The target is an OmpA-like domain-containing protein from Bordetella flabilis.

Target sequence: MGHSVVLDAFGAYQPTRVARAAPPASMTETTVIGNFPAKVEKIDGEIRQKLDEIISKARNLNLERVEIKAYAPVFKEFARPHARAAREYLQNNGIPADLISTKVRGNSGALARNWSVAIEIVGTPKPPPASAMPVTSLSPTVLL

Starting antibody Fv, numbered sequentially along each chain: VH: QVQLQESGPGLVAPSQSLSITCTVSGFSLTSYHVNWVRQPPGKGLEWLGMIANDGSTFYNSALKSRLSISKDNSKSQVFLKMNSLHTDDTARYYCARIYNAKMDYWGQGTTLTVSS VL: DIVLTQSPASLSASVGETVTITCRASGNVDDDLAWYQQKQGKSPQLLVYSASNLADGVPSRFSGSGSGTQYSLKINSLQPEDFGSYYCQHESSEMGTFGGGTKLEIK

Structure prediction before any mutation:
């Protein structure tokens, strides 16, 4: 009688009956996506690839929060559509809406050189693949 | 060296249209954004609009119905057009390059007087 | 829309003095505030961005500070080249919001 474990992108850490280890420290990873089109109509090309990479990294975390900062080379409100587009893409690809916050920034040095979006993901690493599995046969029972 | 130079008609009658040209050198318009800013005599600065490196345009909402910004990358020129001029449009008009969220190089400006 | 109110509108000071110019926003601008200098007969130049960061090449006698709705530009030990007009700017939407300016004159 087997159980299948359904992997979701944001599975929770599952402690076992063994001695309580210190919880993993939260990690933060920031990805900058440069060269957004000034007027965003569709997420495709290189921008889509980078967003997909962020989603993949988020799936390896017990996700705590996501912050989207969109940067404009002039007035920050012109970056609001970029933040919205990134938010919608992440939500449509499995990132919980209540974990996502957005902010717009202008006059922010190199990040505002062109239209850019910085996405910060924060969470704790998921356990190694072998964790939580019953270990009825130890792998190194070699040579008998 | 980076330079911007505005040129315009100087004097225009009310209700007519204006075209000001910003000629740039030392950088490519496909790599930098350009702002337009004006300054009425004895008064402060007013942002008019921007043309991005990819040709997208953004305008001051109070003036948007009368403004048009375009460029010719191969000629290194940015154009400001304004319709339905009134005497309140009398000002010095500047173009400025945007790099790293700064207007780091400005033209010397050109004066437009709107008078009958 | 955010309105920026600068004070004083004009200020007289001597070389060597320290002056402070203020910019009050009608709502929270989250440190997205810049300062520009315009010397007599010249084009404006950026001094400070994001409230407190000096632009490249700006002397350290300039400093920006503030948060929320209240911001200041301080100029220590005024030099002859510092006289002119100063403008704060909020990085707001399509209105292109500059303050009304502060004219700094030699006493």
């Amino acid at each position: 009688m087997g159980h299948s474990v359904v992997l979701d992108a944001f599975g929770a850490y599952q402690p076992t009956r063994v001695a309580r280890a210190a919880p993993p420290a939260s990690m933060t990873e920031t990805t900058v996506i440069g060269n957004f089109p000034a007027k965003v109509e569709k997420i495709d090309g290189e921008i889509r690839q980078k967003l997909d990479e962020i989603i993949s990294k988020a799936r390896n975390l017990n996700l705590e929060r996501v912050e989207i900062k969109a940067y404009a080379p002039v007035f920050k409100e012109f970056a609001r559509p970029h933040a919205r587009a990134a938010r919608e893409y992440l939500q449509n690809n499995g990132i919980p809406a209540d974990l996502i916050s957005t902010k717009v920034r202008g006059n922010s040095g190199a990040l505002a050189r062109n239209w850019s979006v910085a996405i910060e993901i924060v969470g704790t690493p998921k356990p190694p693949p072998a964790s939580a599995m019953p270990v009825t046969s130890l792998s190194p029972t070699v040579l008998l | 060296q980076v330079q911007l130079q505005e040129s315009g008609p100087g004097l225009v009658a009310p209700s007519q249209s204006l075209s000001i040209t910003c000629t740039v050198s030392g950088f490519s318009l496909t790599s930098y954004h350009v702002n337009w800013v004006r300054q009425p005599p004895g008064k402060g600065l007013e942002w008019l609009g921007m043309i991005a490196n990819d040709g997208s345009t953004f305008y001051n909402s109070a003036l948007k119905s009368r403004l048009s910004i375009s460029k010719d990358n191969s000629k290194s020129q940015v154009f400001l057009k304004m319709n339905s001029l009134h005497t309140d449009d009398t000002a010095r008009y500047y173009c400025a390059r945007i790099y790293n969220a700064k207007m780091d190089y400005w033209g010397q400006g050109t004066t437009l007087t709107v008078s009958s | 829309d955010i309105v920026l109110t600068q004070s004083p509108a004009s200020l007289s000071a001597s070389v060597g003095e320290t002056v402070t110019i203020t910019c009050r926003a009608s709502g929270n601008v989250d440190d997205d505030l810049a300062w520009y200098q315009q010397k007599q007969g010249k084009s404006p130049q950026l001094l400070v961005y994001s409230a407190s960061n000096l632009a490249d090449g700006v002397p350290s006698r300039f400093s920006g500070s503030g948060s929320g709705t209240q911001y200041s530009l301080k100029i220590n030990s005024l030099q002859p080249e510092d006289f002119g007009s100063y403008y704060c700017q909020h990085e707001s939407s399509e209105m292109g919001t500059f303050g009304g300016g502060t004219k700094l004159e030699i006493k």

Every structure and binding verdict here comes from computation rather than experiment.

## Step 1: light M95P

The light M95P variant looked like a better binder than the starting design in the predictions, and became the running best. In CDR-L3, Met95 had no steady target contact, and proline only grazed target Phe75. Elsewhere, light Asp30 gained a salt bridge and light Ser92 a backbone hydrogen bond, both with target Lys76, while light Glu91 stopped packing against target Asn107. Proline restricts the backbone, so it may have helped by shaping the loop.

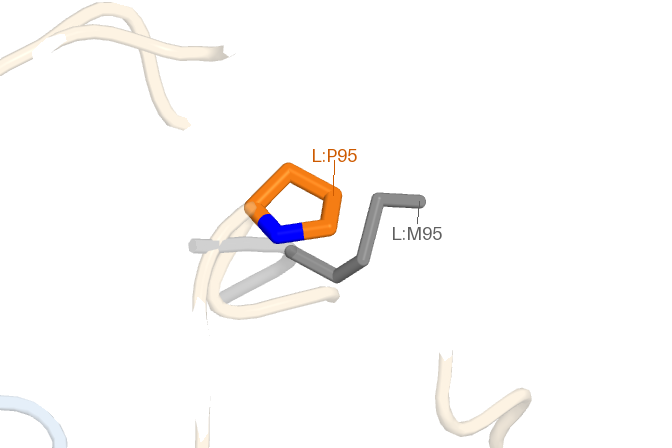
Light M95P, with the old side chain gray and the new one orange; target residues, blue in close-ups, are too distant to appear here. Here and below, any dashes link polar atoms that lie close in one sampled model; the text follows the consensus of the predictions, so the two can differ.

## Step 2: heavy S56T

Heavy S56T seemingly had lower predicted affinity than the running best and was dropped. This CDR-H2 residue shifted from target Lys39 to Ala38, and heavy Thr57 lost its backbone hydrogen bond to that lysine. The extra methyl group may have nudged the loop out of position.

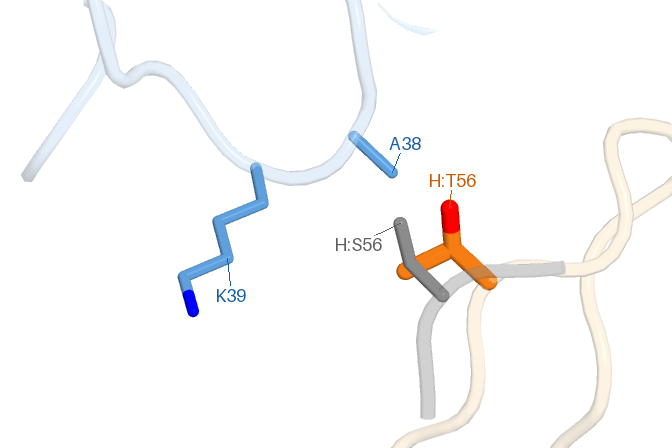
Heavy S56T beside target Ala38 and Lys39.

## Step 3: heavy F58V

For heavy F58V, the computed call was far worse. In CDR-H2, Phe58 had rested against target Ala38, Lys39, Phe78 and Trp115, and with valine the complex could not be modelled reliably. Valine is probably too small to span that largely hydrophobic patch.

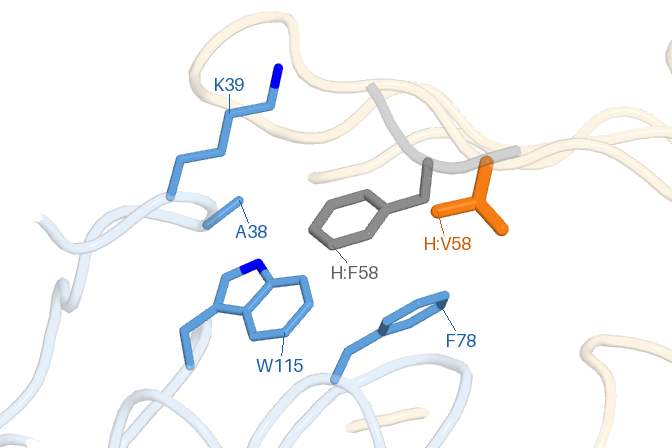
Heavy F58V with target Ala38, Lys39, Phe78 and Trp115.

## Step 4: heavy H33T and A101H, light G96K

The binder was modified through heavy H33T, heavy A101H and light G96K, and its predicted affinity fell sharply. Heavy His33 and Ala101 had both leaned on target Pro73, with the histidine also hydrogen bonding to the backbone of target Arg113. Light Gly96 had brushed target Phe75. No trustworthy structure emerged, and the blame could not be divided among the mutations.

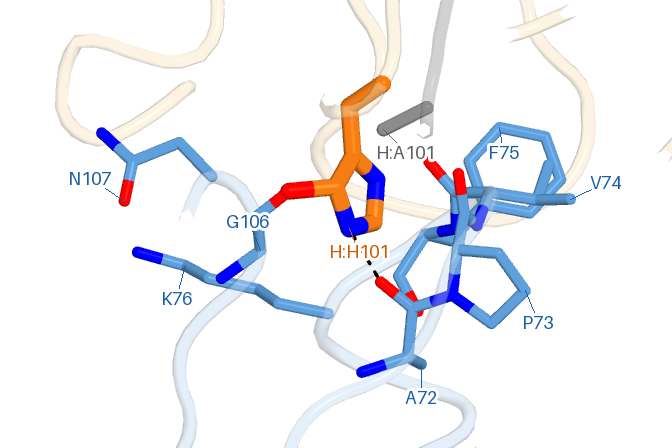
Heavy A101H with target Ala72 through Lys76, Gly106 and Asn107.

## Step 5: light G96I

Relative to the running best, light G96I made the predicted interaction much weaker. Although glycine had only skimmed target Phe75, the isoleucine variant found no convincing binding position. CDR-L3 may lack room for a large side chain here, or may need backbone angles that favor glycine.

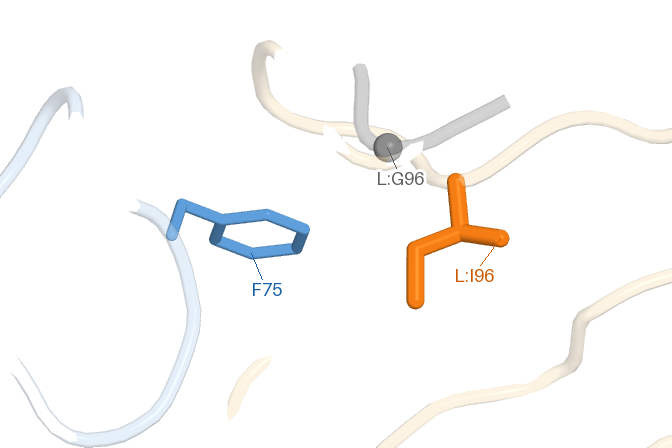
Light G96I near target Phe75.

## Step 6: heavy S56T, light S93A and E94D

The variant combining heavy S56T with light S93A and E94D looked like a far worse binder than the running best when modelled. Light Ser93 had packed against target Glu77, but alanine made only glancing contacts. Light Glu94 had reached target Phe75 and Phe78, whereas the shorter aspartate held neither. Heavy Thr56 again moved to target Ala38, and the hydrogen bonds from heavy Thr57 to target Lys39 and light Ser92 to target Lys76 disappeared. Since S56T alone had cost less, the light pair probably added to the damage.

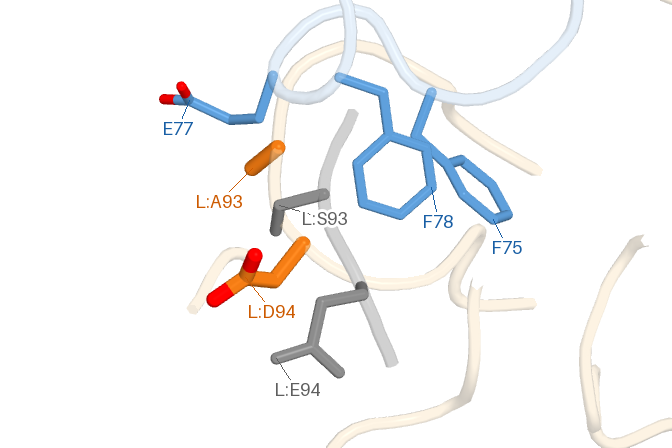
Light S93A and E94D with target Phe75, Glu77 and Phe78.

## Step 7: light S92T

Compared with the running best, light S92T appeared to have higher computed affinity, and it joined M95P. Threonine kept serine's backbone hydrogen bonds to target Lys76 and Glu77, while packing against the lysine passed to light Asp32. A branched side chain may have steadied this backbone pairing, though the contacts explain little.

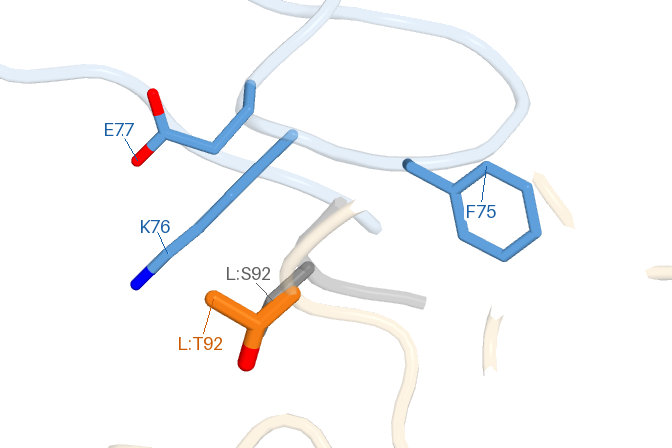
Light S92T alongside target Phe75, Lys76 and Glu77.

## Step 8: heavy S56P and K102D, light S93R

The prediction for heavy S56P, heavy K102D and light S93R came out worse, and none was kept. Heavy Pro56 touched target Ala38 as well as Lys39, and light Arg93 stayed against target Glu77 without forming a salt bridge. Heavy Asp102 scarcely reached target Asn107, where lysine had packed. Heavy His33 and Asn53 lost hydrogen bonds to target Asn114, which the histidine's new contacts with target Trp115 apparently did not repay.

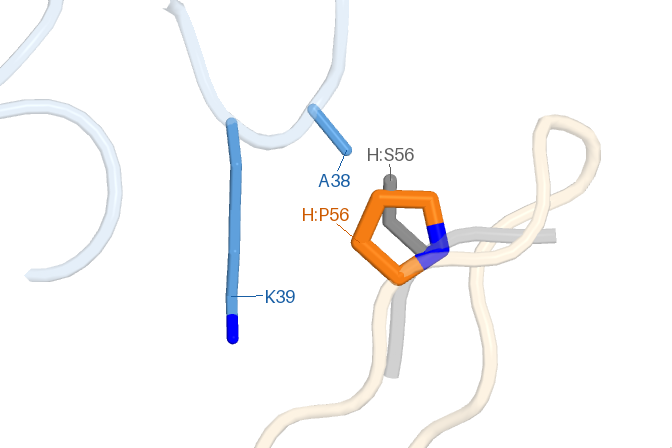
Heavy S56P next to target Ala38 and Lys39.

## Step 9: heavy A101G, light S50L and E91H

With heavy A101G, light S50L and light E91H, predicted affinity rose, and all three entered the running best. Light His91 kept the backbone hydrogen bond to target Lys76, added a hydrogen bond to the backbone of target Val74, and packed against both that valine and target Asn107. In CDR-L2, Leu50 settled against the same asparagine, which serine had only grazed.

Heavy Gly101 traded alanine's packing against target Pro73 and Asn107 for faint contacts, perhaps making room. Elsewhere, heavy Ala52 met target Trp115 and light Thr97 met target Phe75, though some other packing was lost. No single mutation can take the credit.

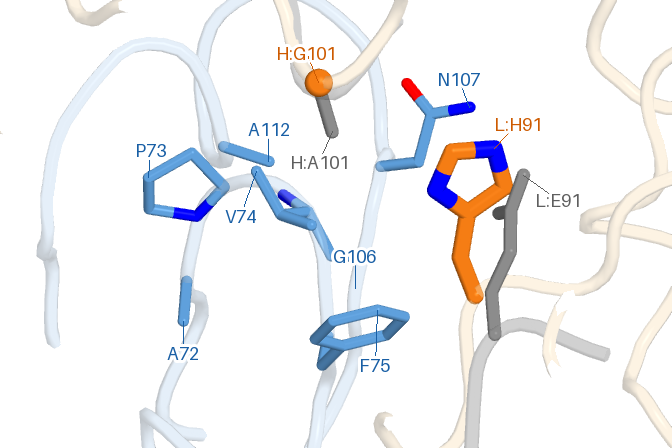
Light E91H and heavy A101G among target residues including Pro73, Val74, Phe75 and Asn107.

## Step 10: heavy S56G and F58Y, light S93V

Relative to the running best, heavy S56G, heavy F58Y and light S93V weakened the modelled interaction. Heavy Tyr58 preserved the ring's contacts and added a hydrogen bond to the backbone of target Ala38. However, heavy Gly56 and light Val93 loosened from target Lys39 and Glu77, respectively, and light Asp30 lost its salt bridge to target Lys76. Those losses may have outweighed the new bond.

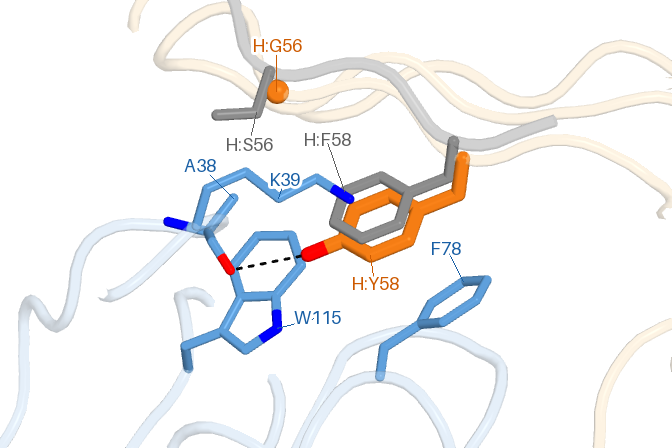
Heavy F58Y and S56G with target Ala38, Lys39, Phe78 and Trp115.

## Step 11: light H91Y

The light H91Y variant looked like a worse binder than the running best in the prediction. Tyrosine lay against target Phe75 and hydrogen bonded to target Asn107, but gave up the bonds to the target backbone at Val74 and Lys76. The smaller histidine ring probably fitted that stretch better.

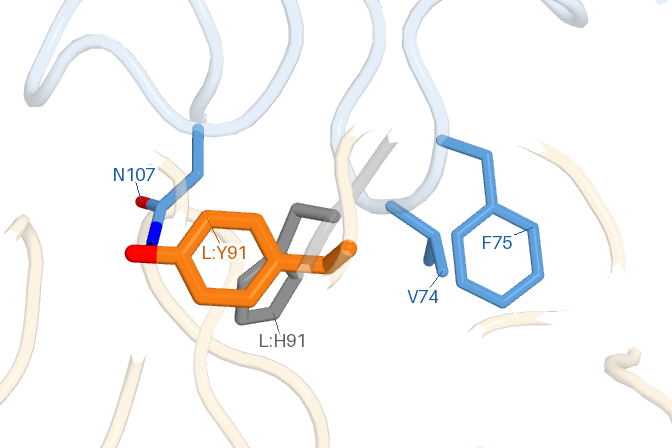
Light H91Y with target Val74, Phe75 and Asn107.

## Step 12: light T97V

Light T97V seemingly had much lower predicted affinity than the running best. Both this position and light Glu94 lost their hold on target Phe75, and heavy His33 lost its hydrogen bond to target Asn114. Valine nearly matches threonine in shape, so the missing hydroxyl may have supported CDR-L3.

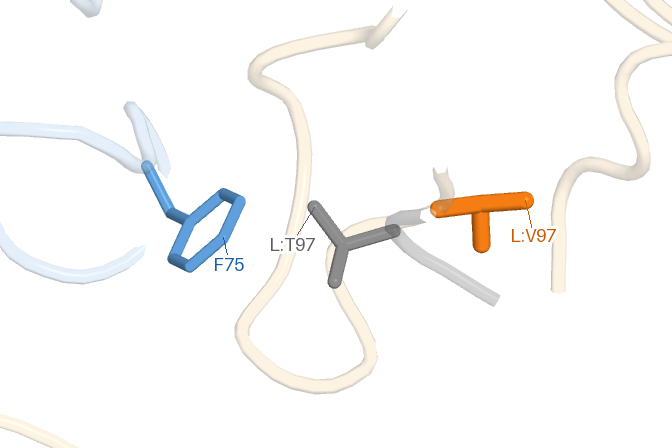
Light T97V near target Phe75.

## Step 13: heavy F58W

For heavy F58W, the computed call was worse. Tryptophan touched the same target residues as phenylalanine, but heavy Asp54 lost its hydrogen bond to the backbone of target Ala38. The larger ring may have displaced CDR-H2.

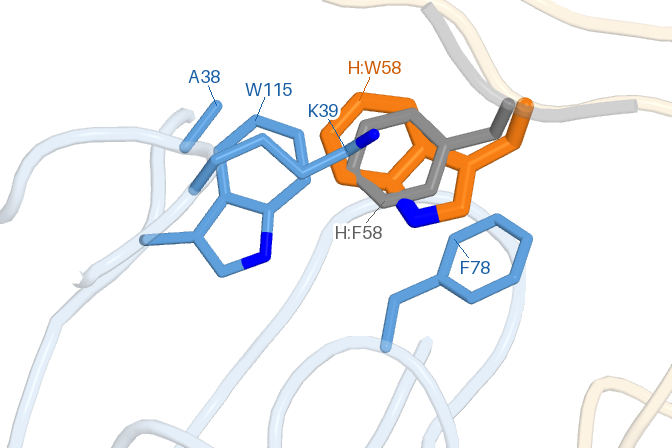
Heavy F58W with target Ala38, Lys39, Phe78 and Trp115.

## Step 14: heavy G101I

When the binder took on heavy G101I, its predicted affinity fell steeply. Where glycine had made only faint contacts, isoleucine packed against target Pro73, Gly106 and Asn107 and formed a backbone hydrogen bond with the proline. Yet heavy His33 and Asn100 lost hydrogen bonds to target Asn114 and Arg113, respectively, and heavy Ala52 left target Trp115. Extra bulk in CDR-H3 probably pried these contacts apart.

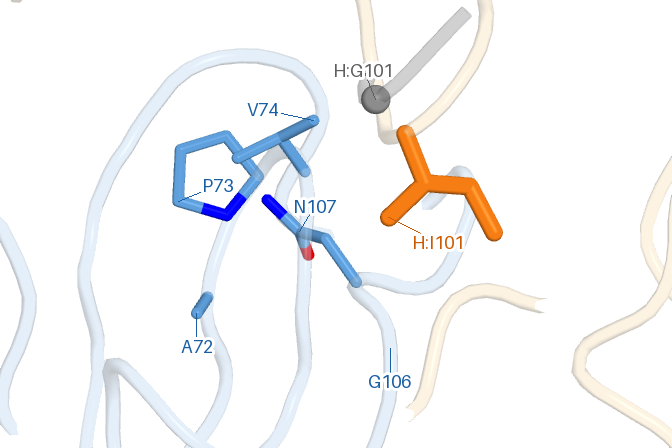
Heavy G101I with target Ala72, Pro73, Val74, Gly106 and Asn107.

## Step 15: heavy G101P

Relative to the running best, heavy G101P made the computed interaction far weaker. Proline moved onto target Ser108 and Gly109. Despite some new packing elsewhere, heavy His33 and Asn53 lost their hydrogen bonds to target Asn114, and heavy Ile98 left target Val74. As with isoleucine, a larger and less flexible residue seemed to disturb the surrounding fit.

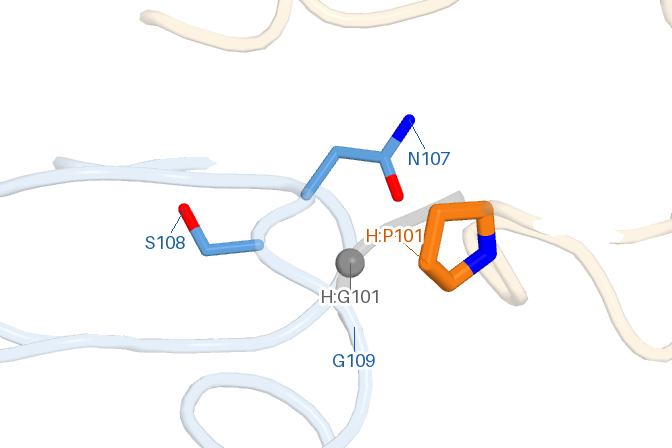
Heavy G101P with target Asn107, Ser108 and Gly109, the old binder overlaid on the new pose.

## Step 16: heavy F58R

The heavy F58R variant was predicted to be a far worse binder than the running best. No dependable model of the complex emerged. A flexible, charged side chain was probably a poor substitute for the ring that had nestled against target Phe78 and Trp115.

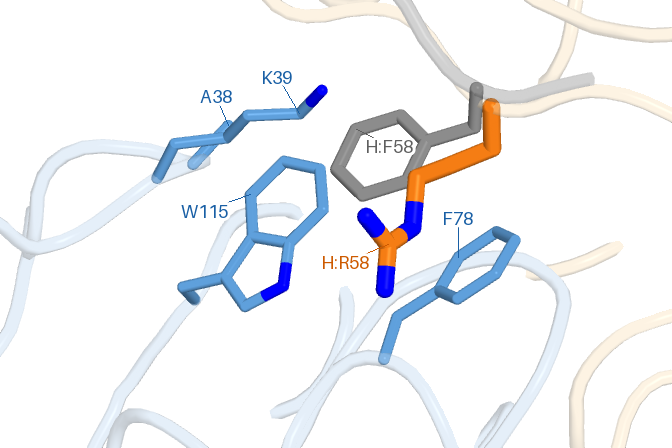
Heavy F58R overlaid on the earlier design's pose, with target Ala38, Lys39, Phe78 and Trp115.

## What this target wants

The best design came from step 9, carrying heavy A101G and light S50L, E91H, S92T and M95P. It was predicted to bind far better than the start, with a confidently modelled interface.

Final sequence: VH: QVQLQESGPGLVAPSQSLSITCTVSGFSLTSYHVNWVRQPPGKGLEWLGMIANDGSTFYNSALKSRLSISKDNSKSQVFLKMNSLHTDDTARYYCARIYNGKMDYWGQGTTLTVSS VL: DIVLTQSPASLSASVGETVTITCRASGNVDDDLAWYQQKQGKSPQLLVYLASNLADGVPSRFSGSGSGTQYSLKINSLQPEDFGSYYCQHHTSEPGTFGGGTKLEIK

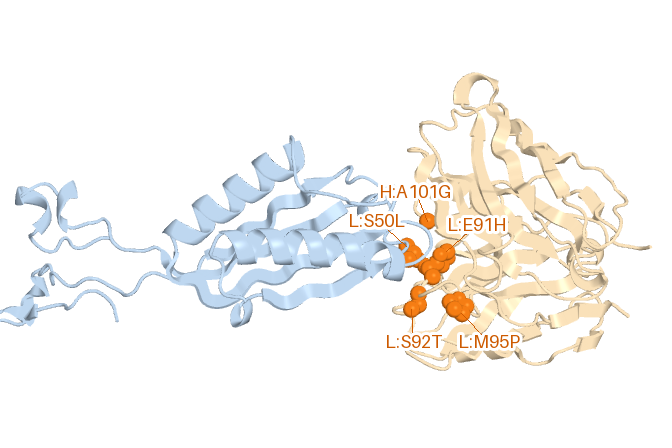
The final complex, with the target pale blue, the binder pale orange and the mutated side chains as orange spheres.

On the heavy chain, the predictions favor phenylalanine at position 58, covering target Ala38, Lys39, Phe78 and Trp115. They also favor serine at 56, a tiny residue at 101, and polar His33, Asn53 and Asn100 positioned to hydrogen bond with target Arg113 and Asn114.

On the light chain, they favor a CDR-L3 that follows the target backbone from Val74 to Glu77 through His91 and Thr92, supported by Pro95 and Gly96, with Glu94 and Thr97 against target Phe75. In the best model, acidic light Asp30 paired with target Lys76, while light Asp32 and Leu50 met target Asn107.

The predictions argue against valine, arginine or tryptophan at heavy 58, threonine at heavy 56, bulk or proline at heavy 101, tyrosine at light 91, large residues at light 96 and valine at light 97. Above all, they disfavor gaining local packing at the cost of the surrounding hydrogen bonds.